# Mutating a minibinder against pyridoxamine 5'-phosphate oxidase

The surface this binder covers on pyridoxamine 5'-phosphate oxidase from Pseudomonadota has two adjoining parts: a helical patch bearing leucines and a tryptophan, and a set of strands offering both side chains and backbone hydrogen-bonding groups.

Target sequence: MMISDDCQWSQQEILSFLAAAKIPLRASFCNTKNEPMICSLWFKSDGITLWAASHENSYLIKQLKHNQTISFEVSTNEYPYKGVRGKATVELVKNNADAILHELIDKYLGNSNNQLATWLLSRASNEYAIKITPSHINSWDFSDRMPDQQQ

Starting binder, 68 residues: GEEENKERIRKLAEKLLKEGKMSPEFVKFFEEHILDEMGGKFTEEEVKLIAKHQPVILNQYGNPDDDQ

At the start, the binder's second helix lies against target W119, while its third runs from target L109 and L116 to the strands around S40 and S54. Nothing is measured in a lab here; every structure and every outcome is a computer prediction. Each round mutates the current lead, the best binder so far, and its mutations carry forward only if the variant takes the lead.

## Round 1: V56->I and G62->Y

Predicted binding with V56->I and G62->Y improves, and both carry forward. Binder I56 meets the same target residues as valine, P24, S40, L41 and W42, and its extra carbon may fill that site better. Binder Y62 only grazes target Y59, though this pairing cannot show which mutation helps.

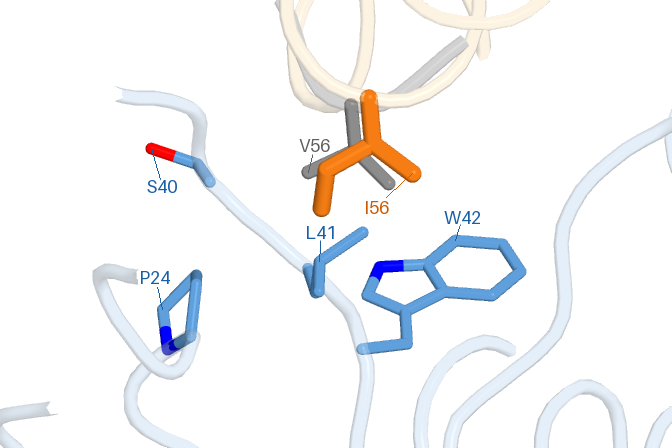
V56->I beside target P24, S40, L41 and W42, with the old side chain gray, the new one orange and target residues blue. Each close-up shows one of several predicted models, with close polar atoms joined by dashes; the description keeps to bonds found in a majority of the models.

## Round 2: M38->F, I56->Q and N63->S

What M38->F, I56->Q and N63->S do to modelled binding is reduce it. Binder Q56 adds a hydrogen bond to target S40, which may not repay the cost of moving an amide out of water. Binder F38 loses methionine's contact with target Q115, and S63 stays peripheral.

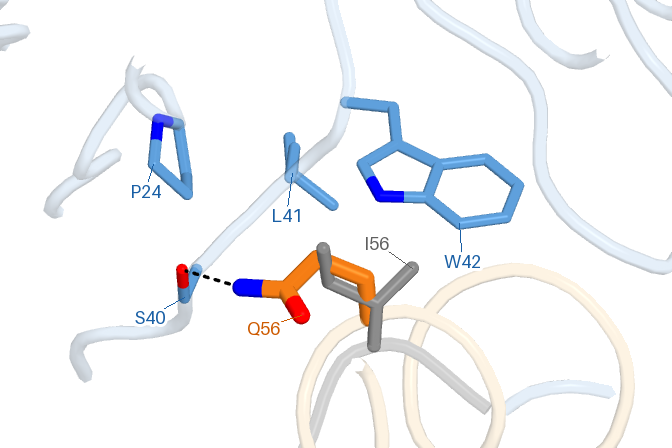
I56->Q beside target P24, S40, L41 and W42.

## Round 3: I34->Y and H53->I

The sequence containing I34->Y and H53->I is predicted to bind far more loosely. In the current lead, binder I34 rests on target W119, while binder H53 touches target L109 and hydrogen-bonds to W42. Isoleucine cannot make that bond, and tyrosine may be too bulky, but the variant has no reliable placement in which to check either idea.

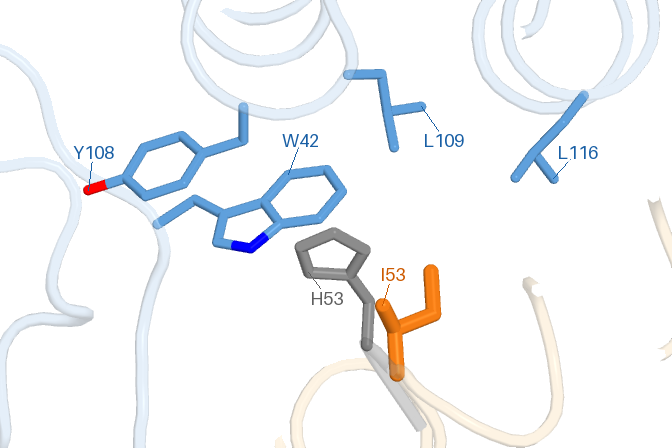
H53->I with target W42, Y108, L109 and L116.

## Round 4: F42->M and I57->L

The expectation is that F42->M with I57->L weakens binding. Binder M42 only brushes target Q115, where the phenyl ring sits snugly in the current lead, and binder L57 keeps target L116 but loses W119. Both replacements remain hydrophobic, so shape probably matters here.

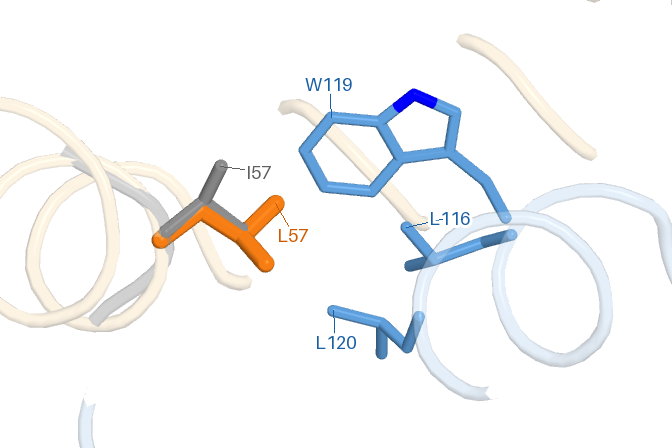
I57->L near target L116, W119 and L120.

## Round 5: F42->Y and I56->W

The complex with F42->Y and I56->W is computed to hold together far less tightly than the current lead's. No dependable arrangement emerges. Tryptophan plausibly overfills the site between target P24 and W42, although the hydroxyl added to the binder ring facing target Q115 could also contribute.

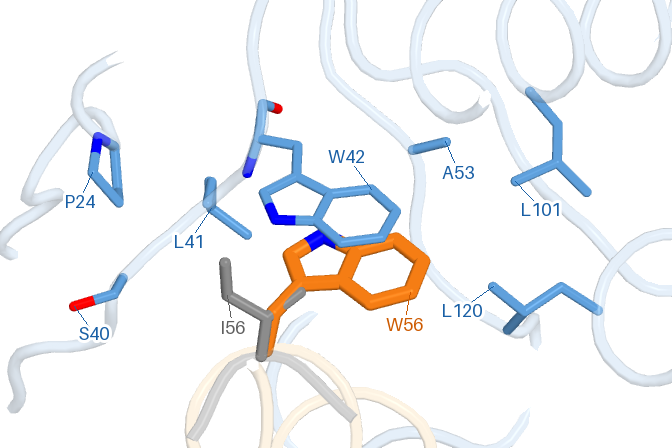
I56->W amid target residues including P24, S40, L41 and W42.

## Round 6: E37->R, K41->E and L49->F

Applied to the current lead, E37->R, K41->E and L49->F disfavor predicted binding. Binder F49 adds target W42 and L116 to its L109 contact, but binder R37 loses glutamate's hydrogen bond to target W119. That loss, with a positive charge introduced near target R123, may outweigh the added packing. Binder residue 41 remains marginal beside target Q115.

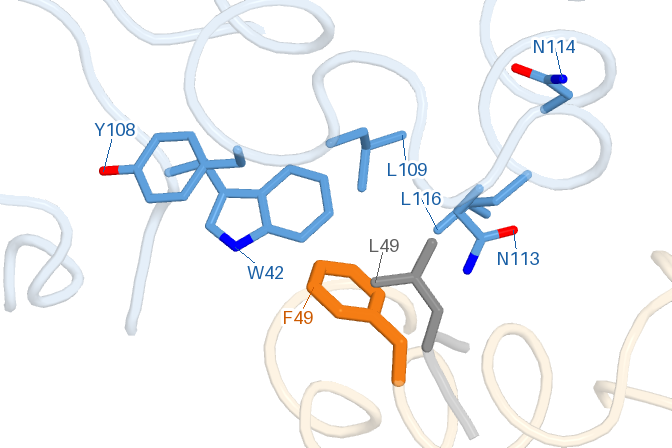
L49->F near target residues including W42, L109 and L116.

## Round 7: I57->Y and Y62->F

Modelled binding with I57->Y and Y62->F worsens, and the binder's position becomes uncertain. Binder I57 sits against target L116 and W119, where a large phenol ring may not fit. Binder Y62 makes little contact, so its lost hydroxyl seems the less likely cause.

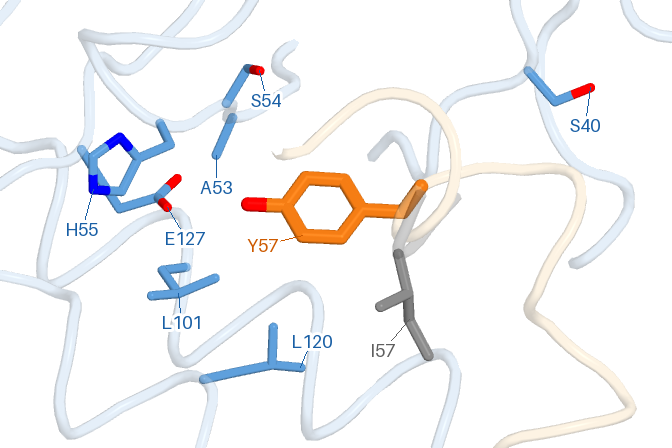
I57->Y, with the variant laid onto the earlier design's pose, near target residues including S54, L120 and E127.

## Round 8: H33->F, E37->D and L49->I

H33->F, E37->D and L49->I together do essentially nothing to predicted binding, so the current lead stays. Binder D37 preserves the hydrogen bond to target W119, suggesting that a shorter acid suffices. Binder F33, like histidine, only skims that tryptophan, while binder residue 49 trades target L109 for S112.

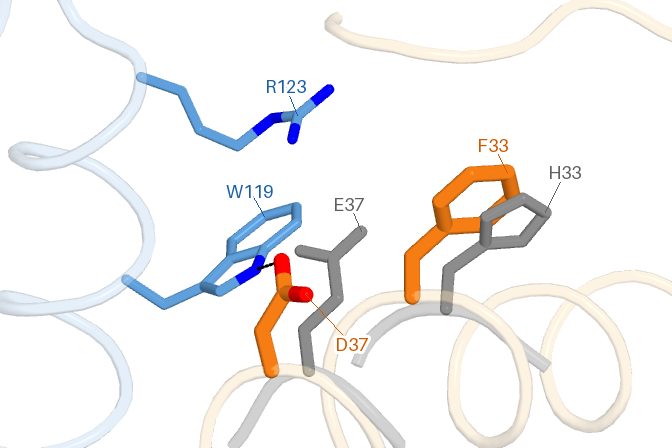
E37->D and H33->F beside target W119 and R123.

## Round 9: Q60->A, Y61->L and D65->F

The sequence carrying Q60->A, Y61->L and D65->F is expected to bind more loosely. Binder A60 hydrogen-bonds to target S54 and H55 through its backbone, which needs no long side chain. Binder L61 keeps target W119 but exchanges R123 for L120, and binder F65 scarcely reaches target Y59. Smaller side chains may leave gaps, and binder N59 also loses its bond to target S40.

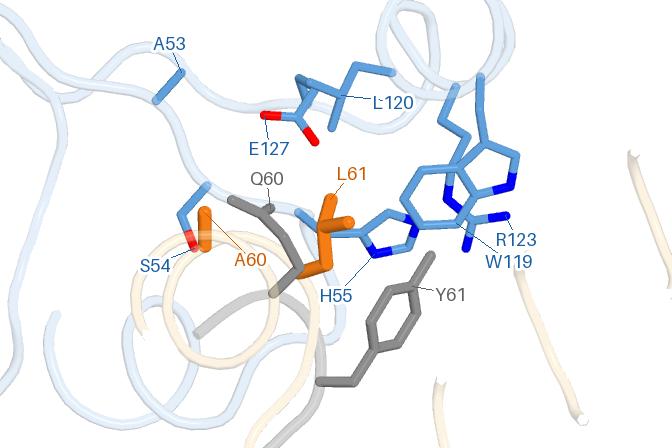
Y61->L and Q60->A, with the old binder laid onto the new pose, near target residues including S54, H55, W119 and L120.

## Round 10: I34->V and H53->Q

The prediction is that I34->V with H53->Q greatly weakens binding. The variant cannot be placed with confidence. Valine offers target W119 less surface, and glutamine, though able to hydrogen-bond, lacks the ring that histidine sets against target W42. As in round 3, the two positions' effects cannot be separated.

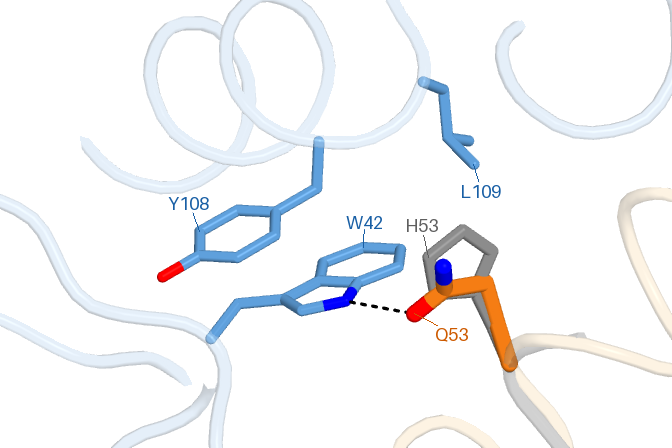
H53->Q with target W42, Y108 and L109.

## Round 11: I56->A

The modelled complex with I56->A is less tight than the current lead's, and its geometry is unreliable. This lone mutation shows that the binder side chain at 56 matters. A methyl group is presumably too small to cover target P24, S40, L41 and W42.

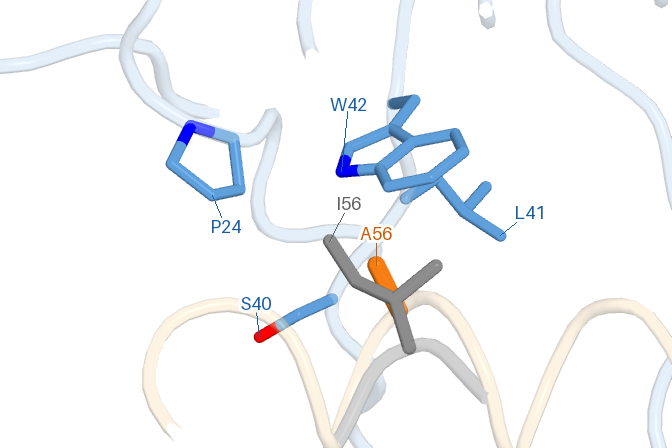
I56->A beside target P24, S40, L41 and W42.

## Round 12: E32->K

Applied to the current lead, E32->K favors computed binding and carries forward. Neither side chain touches the target consistently, so direct contacts do not explain the gain. Elsewhere, binder Q60, Y61 and N63 gain contacts with target A53, E127 and N57 respectively, possibly an indirect effect of the charge reversal.

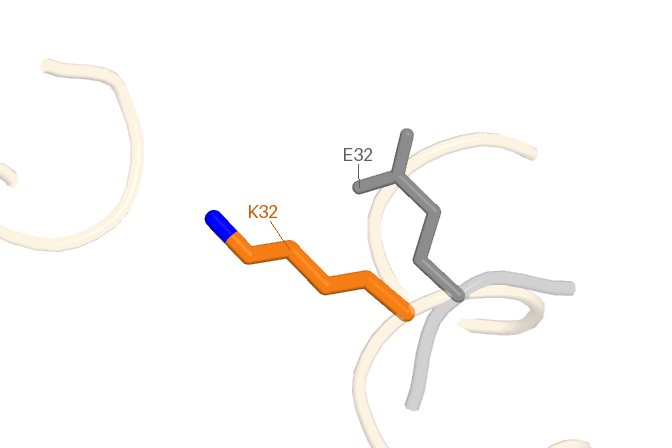
E32->K, with no target residue close enough to draw.

## Round 13: E37->D, N59->S and Y62->A

Predicted binding with E37->D, N59->S and Y62->A improves, and all three carry forward. Binder D37 keeps the hydrogen bond to target W119 and the salt bridge to R123 while adding packing against the tryptophan. Binder S59 still touches target C39 and bonds to the S40 backbone. Binder A62 retains a backbone bond to target Y59, so the ring from round 1 appears dispensable. No single mutation can be credited.

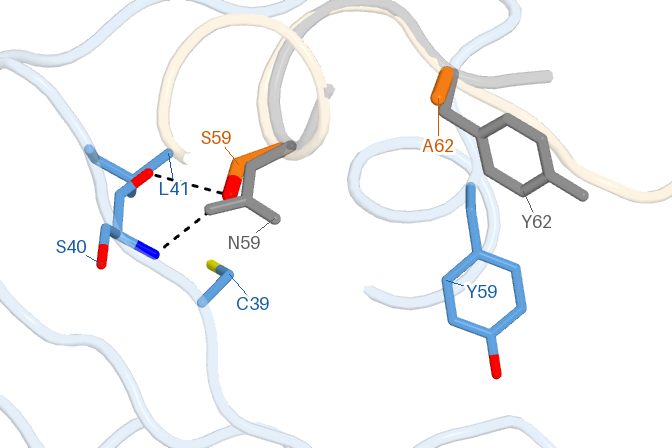
N59->S and Y62->A with target C39, S40, L41 and Y59.

## Round 14: K41->R and Q60->M

What K41->R and Q60->M do to modelled binding is improve it, and both join the current lead. Binder M60 gives up glutamine's hydrogen bonds to the backbone of target W42 and A53, but keeps its packing against A53 and S54 and its backbone bonds to S54 and H55. Methionine may be cheaper to bury. Binder R41 keeps lysine's backbone bond to target Q115 and could also contribute.

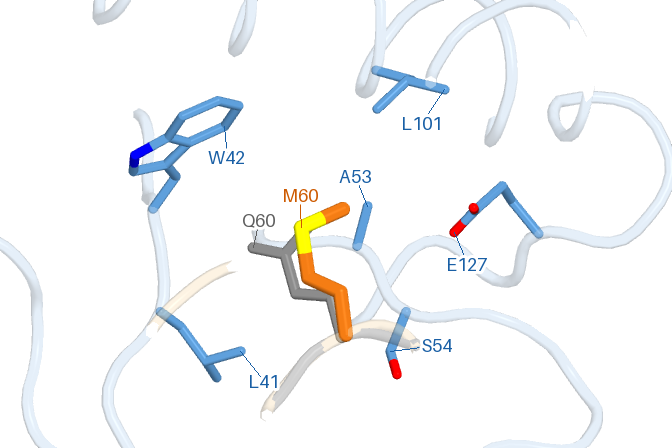
Q60->M among target residues including W42, A53 and S54.

## Round 15: F29->H and I34->V

The sequence containing F29->H and I34->V is computed to bind much more loosely. Binder H29 loses phenylalanine's contact with target W119, whereas binder V34 still reaches it. A thinner hydrophobic cover over the tryptophan is the likely cause, and either mutation may play a part.

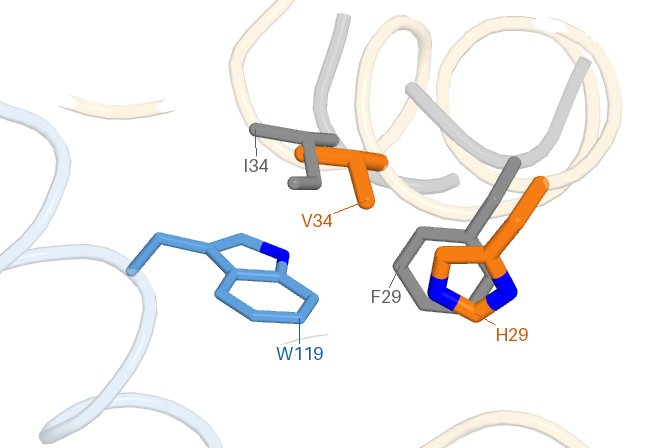
I34->V and F29->H beside target W119.

## Round 16: I34->R

I34->R is expected to weaken binding sharply. Binder R34 makes no lasting contact with the target, and binder D37 loses its hold on both target W119 and R123, although binder L35 now reaches the tryptophan. A long, charged side chain in this hydrophobic position seems to unsettle its neighbors too.

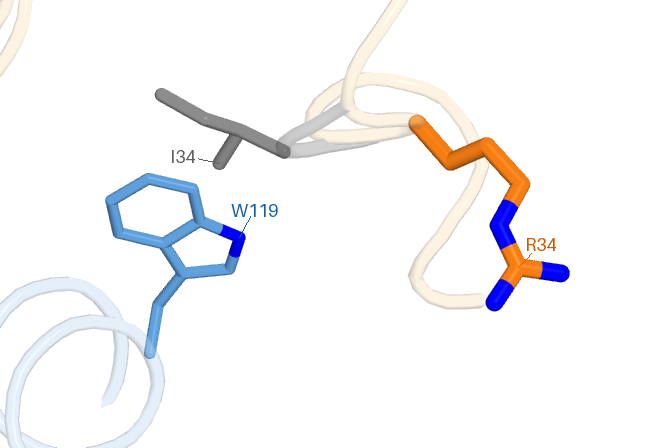
I34->R beside target W119.

## Round 17: D37->G, I50->V and I56->P

The complex with D37->G, I50->V and I56->P is predicted to be far less tight than the current lead's. Binder G37 forfeits the interactions with target W119 and R123, while binder V50 and P56 keep their partners. Glycine and proline also tend to destabilize helices, which may add to the loss.

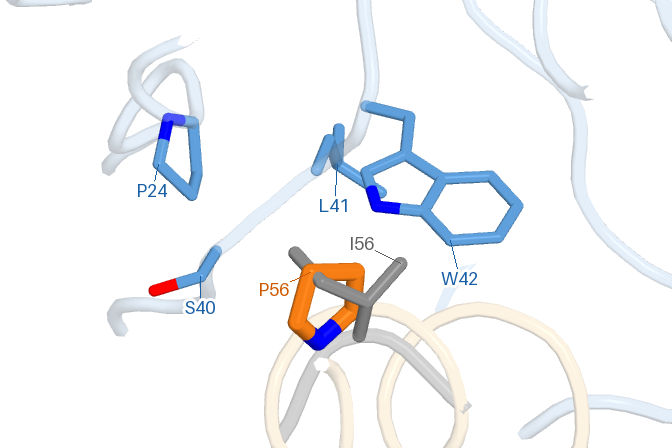
I56->P beside target P24, S40, L41 and W42.

## The final design

The best design is the lead from round 14, predicted to bind far better than the start. Its net mutations are E32->K, E37->D, K41->R, V56->I, N59->S, Q60->M and G62->A.

Final sequence: GEEENKERIRKLAEKLLKEGKMSPEFVKFFEKHILDDMGGRFTEEEVKLIAKHQPIILSMYANPDDDQ

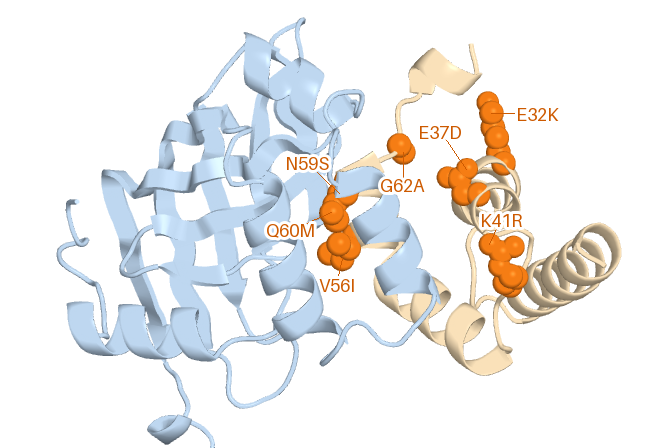
The final complex, with the target pale blue, the binder pale orange and side chains that differ from the start as orange spheres.

## What this target wants from a binder

Around target W119, the predictions favor hydrophobic cover from binder F29, I34, M38 and Y61, plus an acid at binder position 37 that bonds to the tryptophan and pairs with target R123. Nearby, they favor retaining binder F42 against target Q115, binder H53 against target W42 and L109, and isoleucine at binder position 57.

Along the target strands, they favor a medium-sized aliphatic side chain at binder position 56, with isoleucine the best tried. The best design also has a small polar residue at 59, methionine at 60, and backbone hydrogen bonds from 60 and 62. Away from the interface, lysine is preferred to glutamate at binder position 32.

Only binder positions 32, 34 and 56 are tested alone, so the other preferences are tentative. The predictions argue most directly against arginine at 34 and alanine at 56. Combined mutations also suggest avoiding a bulky, polar or helix-breaking residue at 56, replacing the rings at 29 and 53, or removing the acid at 37.